# Nanobody substitutions against a spider mite lipid-recognition protein

The target is an MD-2-related lipid-recognition domain-containing protein from spider mites (Tetranychidae).

Target sequence: MYNQLYLLLSTLLISTCSALEYRDCGNGQVKGIKVDVCDSDQETCVLTKGKPFQVELDFIPEHDADSVTFHVSSLVFGFPVELPVENNDACGQNLIECPVKAGKRTKFTYEGKVDEAIPMSSVTVVFNLKSGDTELACVESDLELQDPTPEDKKEDEQLTHQEL

Starting nanobody: QVQLQESGGGLVQPGGSLRLSCAASGRSSTITWASWFRQAPGKEREFVAVANFDSGNTFYADSVQGRFTVSRDDAKNTVYLQMNSLKPEDTAVYYCAIRVKDPDGNTDDYWGQGTQVTVSA

Computed backbone of the complex, before any changes:
């Protein structure tokens, strides 16, 4: 009994995801965002430039949609600049259950990465889900950014050599 | 305390080139980031280009990719936008924005006043 409780607590600590504070720029479709590297105990989500992170967006769409694209923008000197995404097809990549049904609570997942070219220690990100010209969800969030440490780079190199 | 003076605009034929300048004055600081925006009549101001001079990374709007280039001349404390293969759709007021860093590592952002570019046959 005692050892089983420690295992449950240890597993919960490893699997905990933080909710991200956000502003709705759509029509209230978004119900929550989680980011794997952000701790729920902290007031501010801090991302490391150049390191991947996982995003989970929970929303209730107002429209049926057979196709979904996602769009990421960063504010540059206060103006939104859409960032390039190699493949923004959420349905084709199985990032979301398709087709999307109006009124059905739906989850979108994505592996993101902050471009090392961003100079600020903070950034405002705008995230959109669309089907053609129809907006399915829009969120805006302020994030803190940090540069990768030498320790971060050593861990990546060690993992790569282990694969060989 | 930093002021920006933009120049190099004017009237040019389609297929022509212009170089816009954004000169910073007022204090000794390093330009670390520069961006260019433009606003056509009756439209919202839109992003054109951005450069991080510390990393060398640049990013351009799709409509100007391969035709426009951002650069810096530290000796003159000036940022440039080289515009090649100009089209009538490039007609707008162009604005520079820069981020400067002082020796203590503090940063500030500044905007230019705008310069007109007209591309017309």

The target site is largely hydrophobic: V76, F79, V81 and S122 lie in strands, and K49, F77, L83 and E116–M120 in loops. Initially, nanobody S35, F37, A97, R99, D109 and W111 surround target F77, while nanobody W33 meets target P119.

All structures and outcomes here are computed predictions, not laboratory measurements. Each trial modifies the template, the best nanobody so far. Numbering is sequential along each chain, rather than by an antibody scheme.

## Trial 1: S55N, F59S, D109E

Problem: What follows from S55N and F59S in CDR2, with D109E in CDR3?

Solution: Predicted binding is greatly reduced. In the template, S55 has no steady partner, F59 grazes target V81 and P84, and D109 meets target F77. The variant has no reliable pose, so its contacts cannot identify the cause. The template stays.

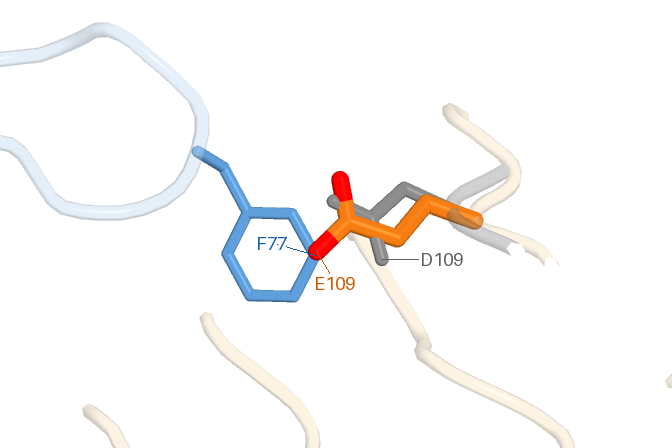
D109E near target F77, overlaid on the template's pose, with the old side chain gray, the new orange and target residues blue. The close-ups each come from a single predicted structure, whose polar contacts are dashed; a bond that most other predictions lack is treated as absent in the text.

## Trial 2: S55A, I98Y

Problem: How do S55A and the CDR3 substitution I98Y fare?

Solution: Predicted binding is weaker. I98 only brushes target F77, and a bulkier tyrosine might disturb CDR3. With the pose uncertain and S55 also changed, that remains a guess. Neither is kept.

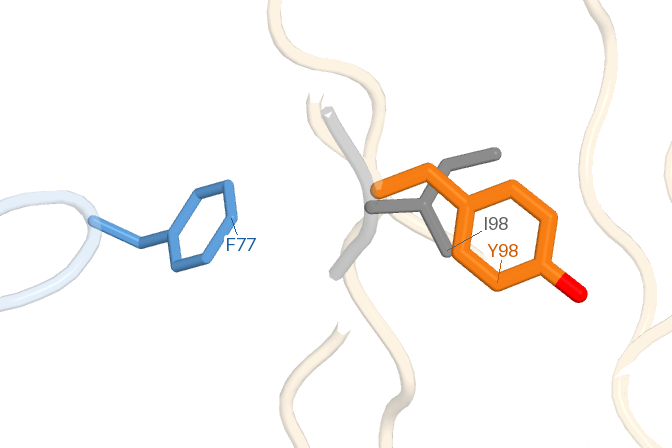
I98Y near target F77, overlaid on the template's pose.

## Trial 3: W33V, F59D, R99V

Problem: What happens with W33V in CDR1, plus F59D and R99V?

Solution: The set is predicted to be highly damaging, and is dropped. Short valines replace the side chains reaching target P119 and F77, while aspartate brings charge near target V81. Any could contribute, and no dependable pose emerges.

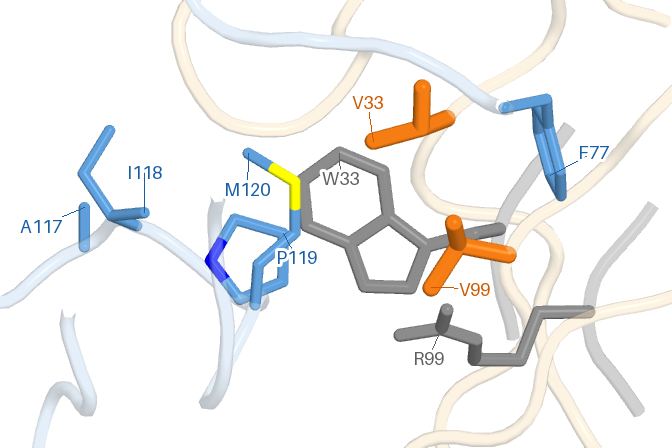
W33V and R99V with target F77 and A117–M120.

## Trial 4: F59V, I98L, D109F

Problem: Do the hydrophobic replacements F59V, I98L and D109F suit this site?

Solution: They are predicted to destabilize the complex severely. Phenylalanine at 109 could in principle stack against target F77, but the model cannot place the variant reliably, leaving the loss unexplained. The template stands.

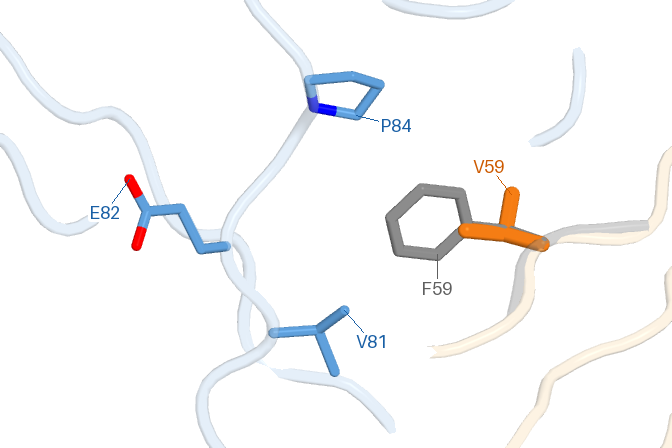
F59V near target V81, E82 and P84, overlaid on the template's pose.

## Trial 5: W33I, F59E

Problem: What is the effect of pairing W33I with F59E?

Solution: Predicted binding is reduced. The pair removes the aromatic rings beside target P119 and V81, perhaps costing nonpolar contact, though the new arrangement is uncertain. Both are discarded.

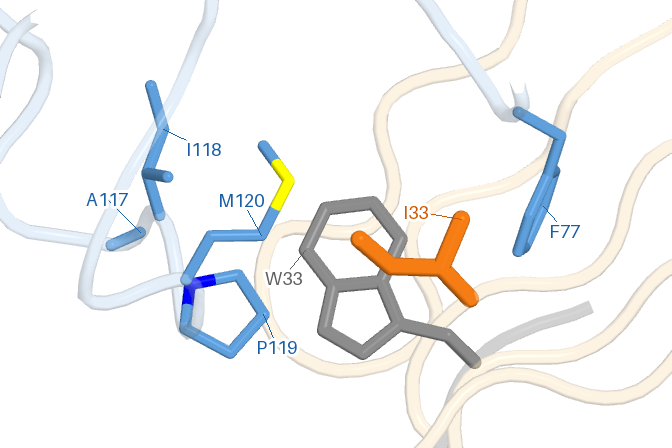
W33I with target F77 and A117–M120.

## Trial 6: N52S, F59Y, D109T

Problem: How does the template respond to N52S, F59Y and D109T?

Solution: Predicted binding is much weaker. These modest changes affect light contacts with target P119, V81 and P84, and a firmer one with target F77. No trustworthy pose explains the drop, and none is retained.

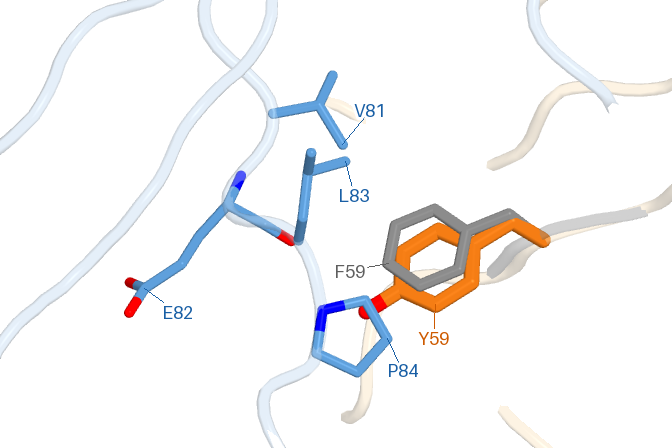
F59Y near target V81–P84, overlaid on the template's pose.

## Trial 7: W33Y, A97F

Problem: What do W33Y and the CDR3 substitution A97F do?

Solution: They are predicted to be very damaging. Tyrosine keeps a ring at 33, but little A97 already touches target F77, so phenylalanine may crowd it. The uncertain pose cannot confirm this. The template stays.

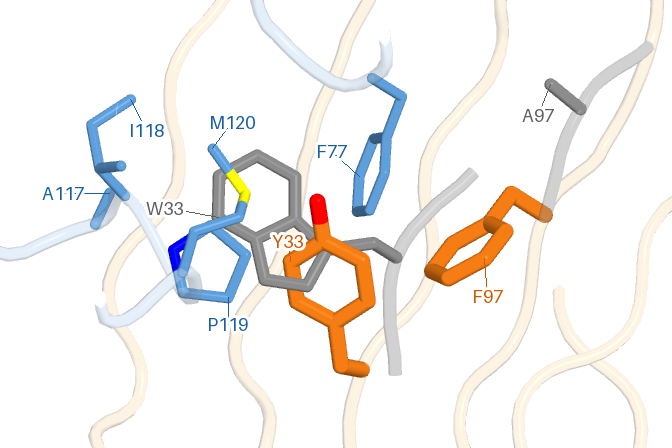
W33Y and A97F with target F77 and A117–M120.

## Trial 8: R99Y

Problem: What does R99Y do on its own?

Solution: It is predicted to destabilize the complex, and is dropped. R99 lies against target F77. Its flexible chain and positive charge may suit that ring better than tyrosine does, although the variant lacks a convincing pose.

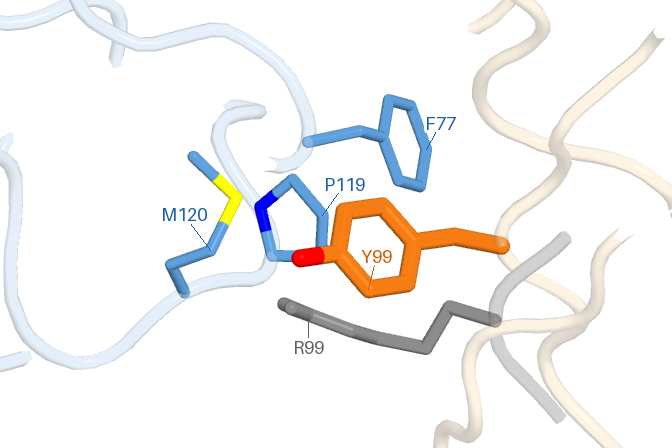
R99Y with target F77, P119 and M120.

## Trial 9: N57K, F59M, D109W

Problem: How do N57K, F59M and D109W fare together?

Solution: Predicted binding is sharply reduced. N57 contacts target A117, and lysine might seem to suit neighboring target E116, but no reliable pose supports such a pairing or separates the three effects. All are set aside.

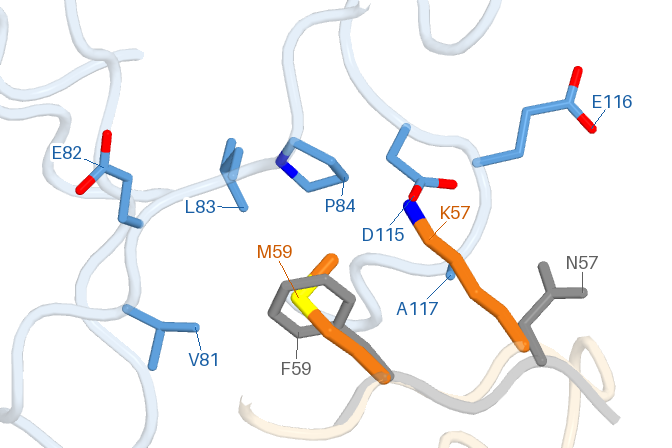
N57K and F59M near target V81–P84 and D115–A117, overlaid on the template's pose.

## Trial 10: F59G, R99K, D109W

Problem: What results from F59G, R99K and D109W?

Solution: The combination is predicted to be severely damaging. Glycine removes the ring near target V81, while two neighbors of target F77 change shape. Tryptophan may be too bulky there, but it is never tested alone and the pose is unresolved. The template remains.

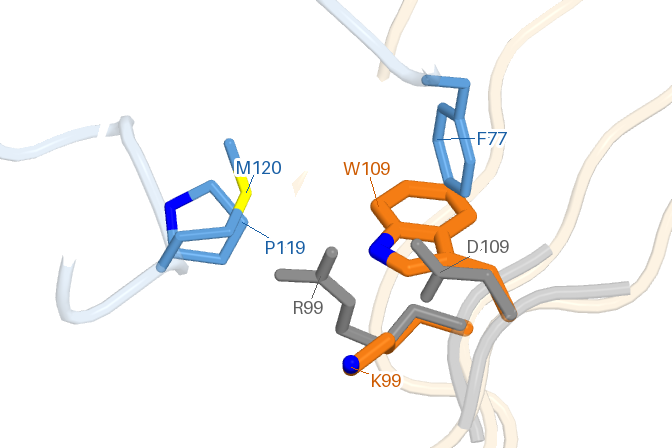
D109W and R99K near target F77, P119 and M120, overlaid on the template's pose.

## Trial 11: V50L, A97L

Problem: What happens when V50L and A97L introduce two leucines?

Solution: Predicted binding is far weaker. V50 already meets target V76, and A97 target F77, so the added bulk may not fit. No firm pose is found, and neither carries forward.

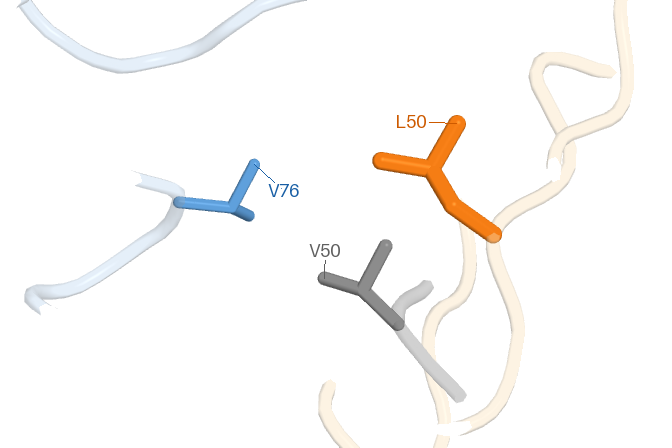
V50L with target V76.

## Trial 12: A51L, N52G, S55N

Problem: What comes of changing CDR2 with A51L, N52G and S55N?

Solution: Predicted binding is improved, making this the template. Positions 51 and 55 previously had no steady partners. Now L51 grazes target P119, G52 retains a light contact with it, and N55 brushes target K49, I118, P119 and D147. Glycine may let the loop settle closer, but no substitution can be credited individually.

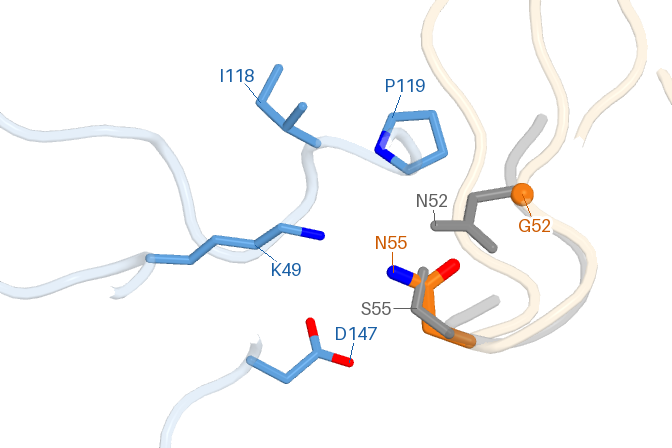
S55N and N52G near target K49, I118, P119 and D147, with the old binder overlaid on the new pose.

## Trial 13: S35Y, D109V

Problem: How does this template take S35Y in CDR1, with D109V?

Solution: The pair is predicted to destabilize the complex greatly, and is discarded. Both original residues contact target F77. Tyrosine may overfill the space serine leaves for that ring, though the pose is unreliable.

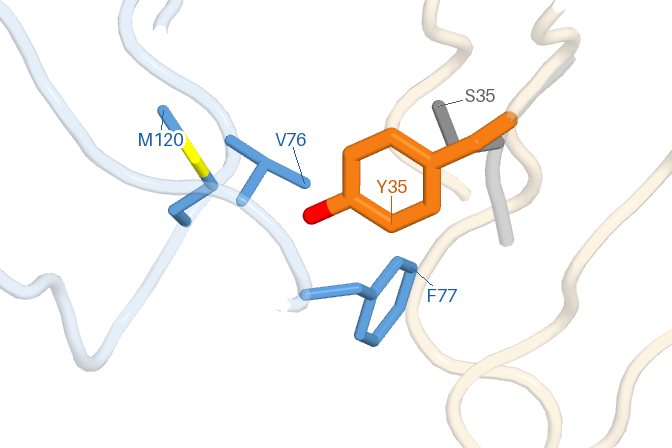
S35Y with target V76, F77 and M120.

## Trial 14: S35I

Problem: What does S35I do alone?

Solution: Predicted binding is greatly reduced. Isoleucine is chemically suited to target F77, but is larger than serine and lacks its hydroxyl. As with tyrosine, crowding is plausible, without a dependable pose to show it. S35 stays.

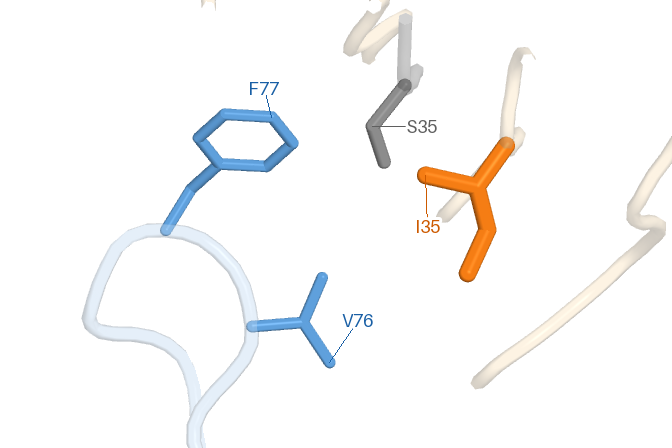
S35I with target V76 and F77.

## Trial 15: A97M

Problem: Does A97M suit the position beside target F77?

Solution: It is predicted to be highly damaging, with no credible pose. Methionine, phenylalanine and leucine at 97 all accompany large losses, suggesting that alanine's small size leaves room for the target's ring. A97 stays.

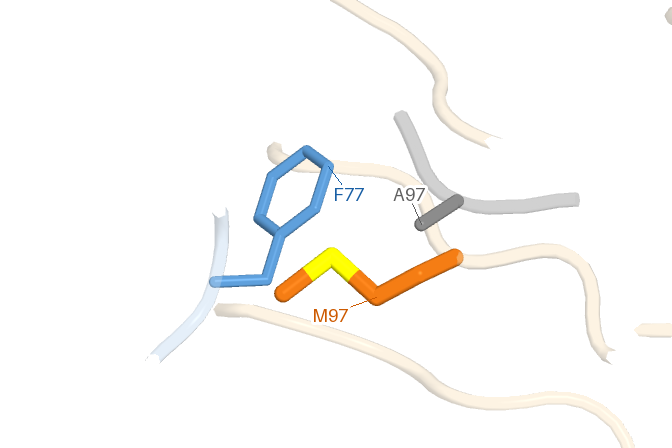
A97M with target F77.

## Trial 16: W33M

Problem: What is the effect of W33M alone?

Solution: Predicted binding is stronger, and M33 joins the template. W33 by now contacts target V76, F77 and M120, and methionine keeps the latter two. A slimmer, flexible hydrophobic chain may fit better between them. The earlier valine, isoleucine and tyrosine came with other substitutions on another template, so they are not direct comparisons.

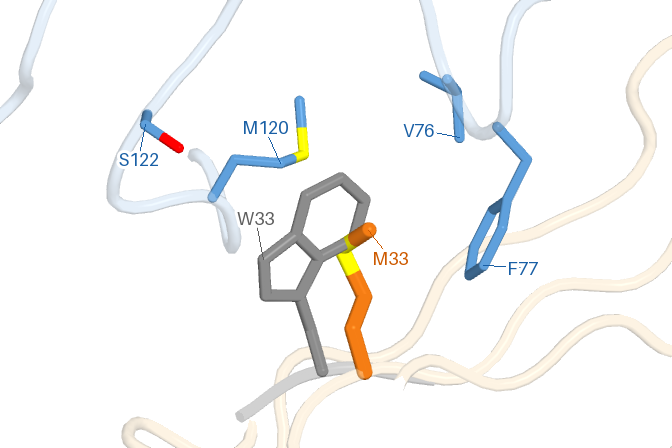
W33M with target V76, F77, M120 and S122.

## Trial 17: M33L, D109E

Problem: What follows from M33L with D109E?

Solution: The pair is predicted to be advantageous, and both are kept. L33 still meets target F77 and M120, and the longer E109 still meets target F77. Unchanged partners do not explain the gain or assign credit. Like S55N, D109E also appears in trial 1, showing that a substitution cannot be judged by its group's outcome.

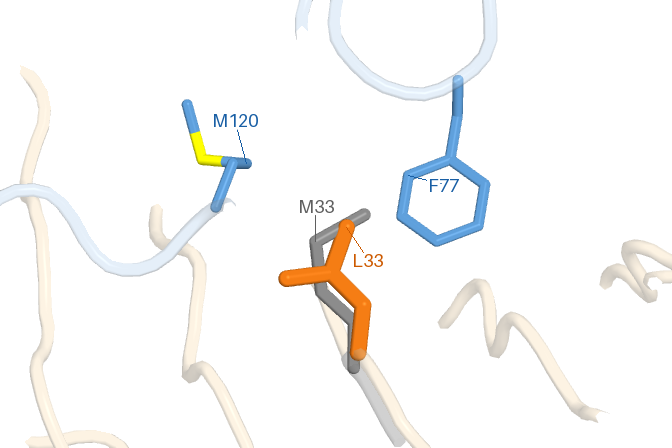
M33L with target F77 and M120.

## The resulting design

The best design comes from trial 17 and carries W33L, A51L, N52G, S55N and D109E. Its predicted binding is far stronger than the starting nanobody's, with moderate confidence in the interface.

Final nanobody: QVQLQESGGGLVQPGGSLRLSCAASGRSSTITLASWFRQAPGKEREFVAVLGFDNGNTFYADSVQGRFTVSRDDAKNTVYLQMNSLKPEDTAVYYCAIRVKDPDGNTDEYWGQGTQVTVSA

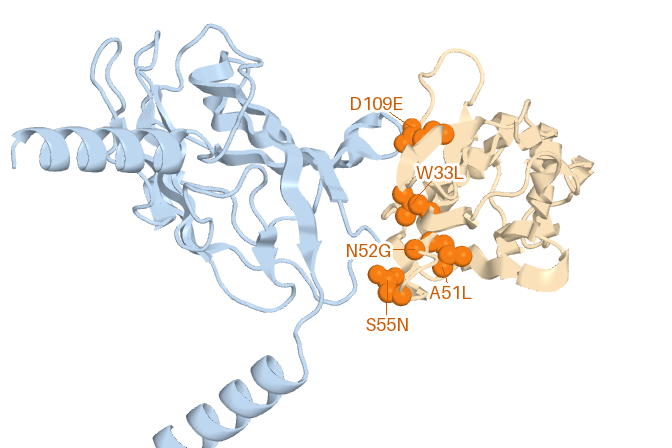
The whole final complex, with the target pale blue, the binder pale orange and side chains differing from the start as orange spheres.

## What this target wants from a binder

The predictions favor enclosing target F77 without crowding it. On the nanobody, that means small S35 and A97, the long chains of R99 and E109, aromatic F37 and W111, and leucine or methionine at 33, which also reaches target M120. Framework F37, R45, F47 and W111 together cover target V76, F79 and V81, though none is varied here.

In CDR2, the predictions favor L51, G52 and N55 as a set, with N55 hydrogen-bonding to the backbone of target P119 in the final model. Nanobody V50 meets target M120, N57 meets target A117 and P119, and aromatic F59 meets target L83 and P119.

The clearest things to avoid are larger side chains at nanobody positions 35 and 97, and tyrosine at 99. Replacing F59 or making 109 hydrophobic also always accompanies weaker predicted binding, but only in combinations, so those warnings are less certain.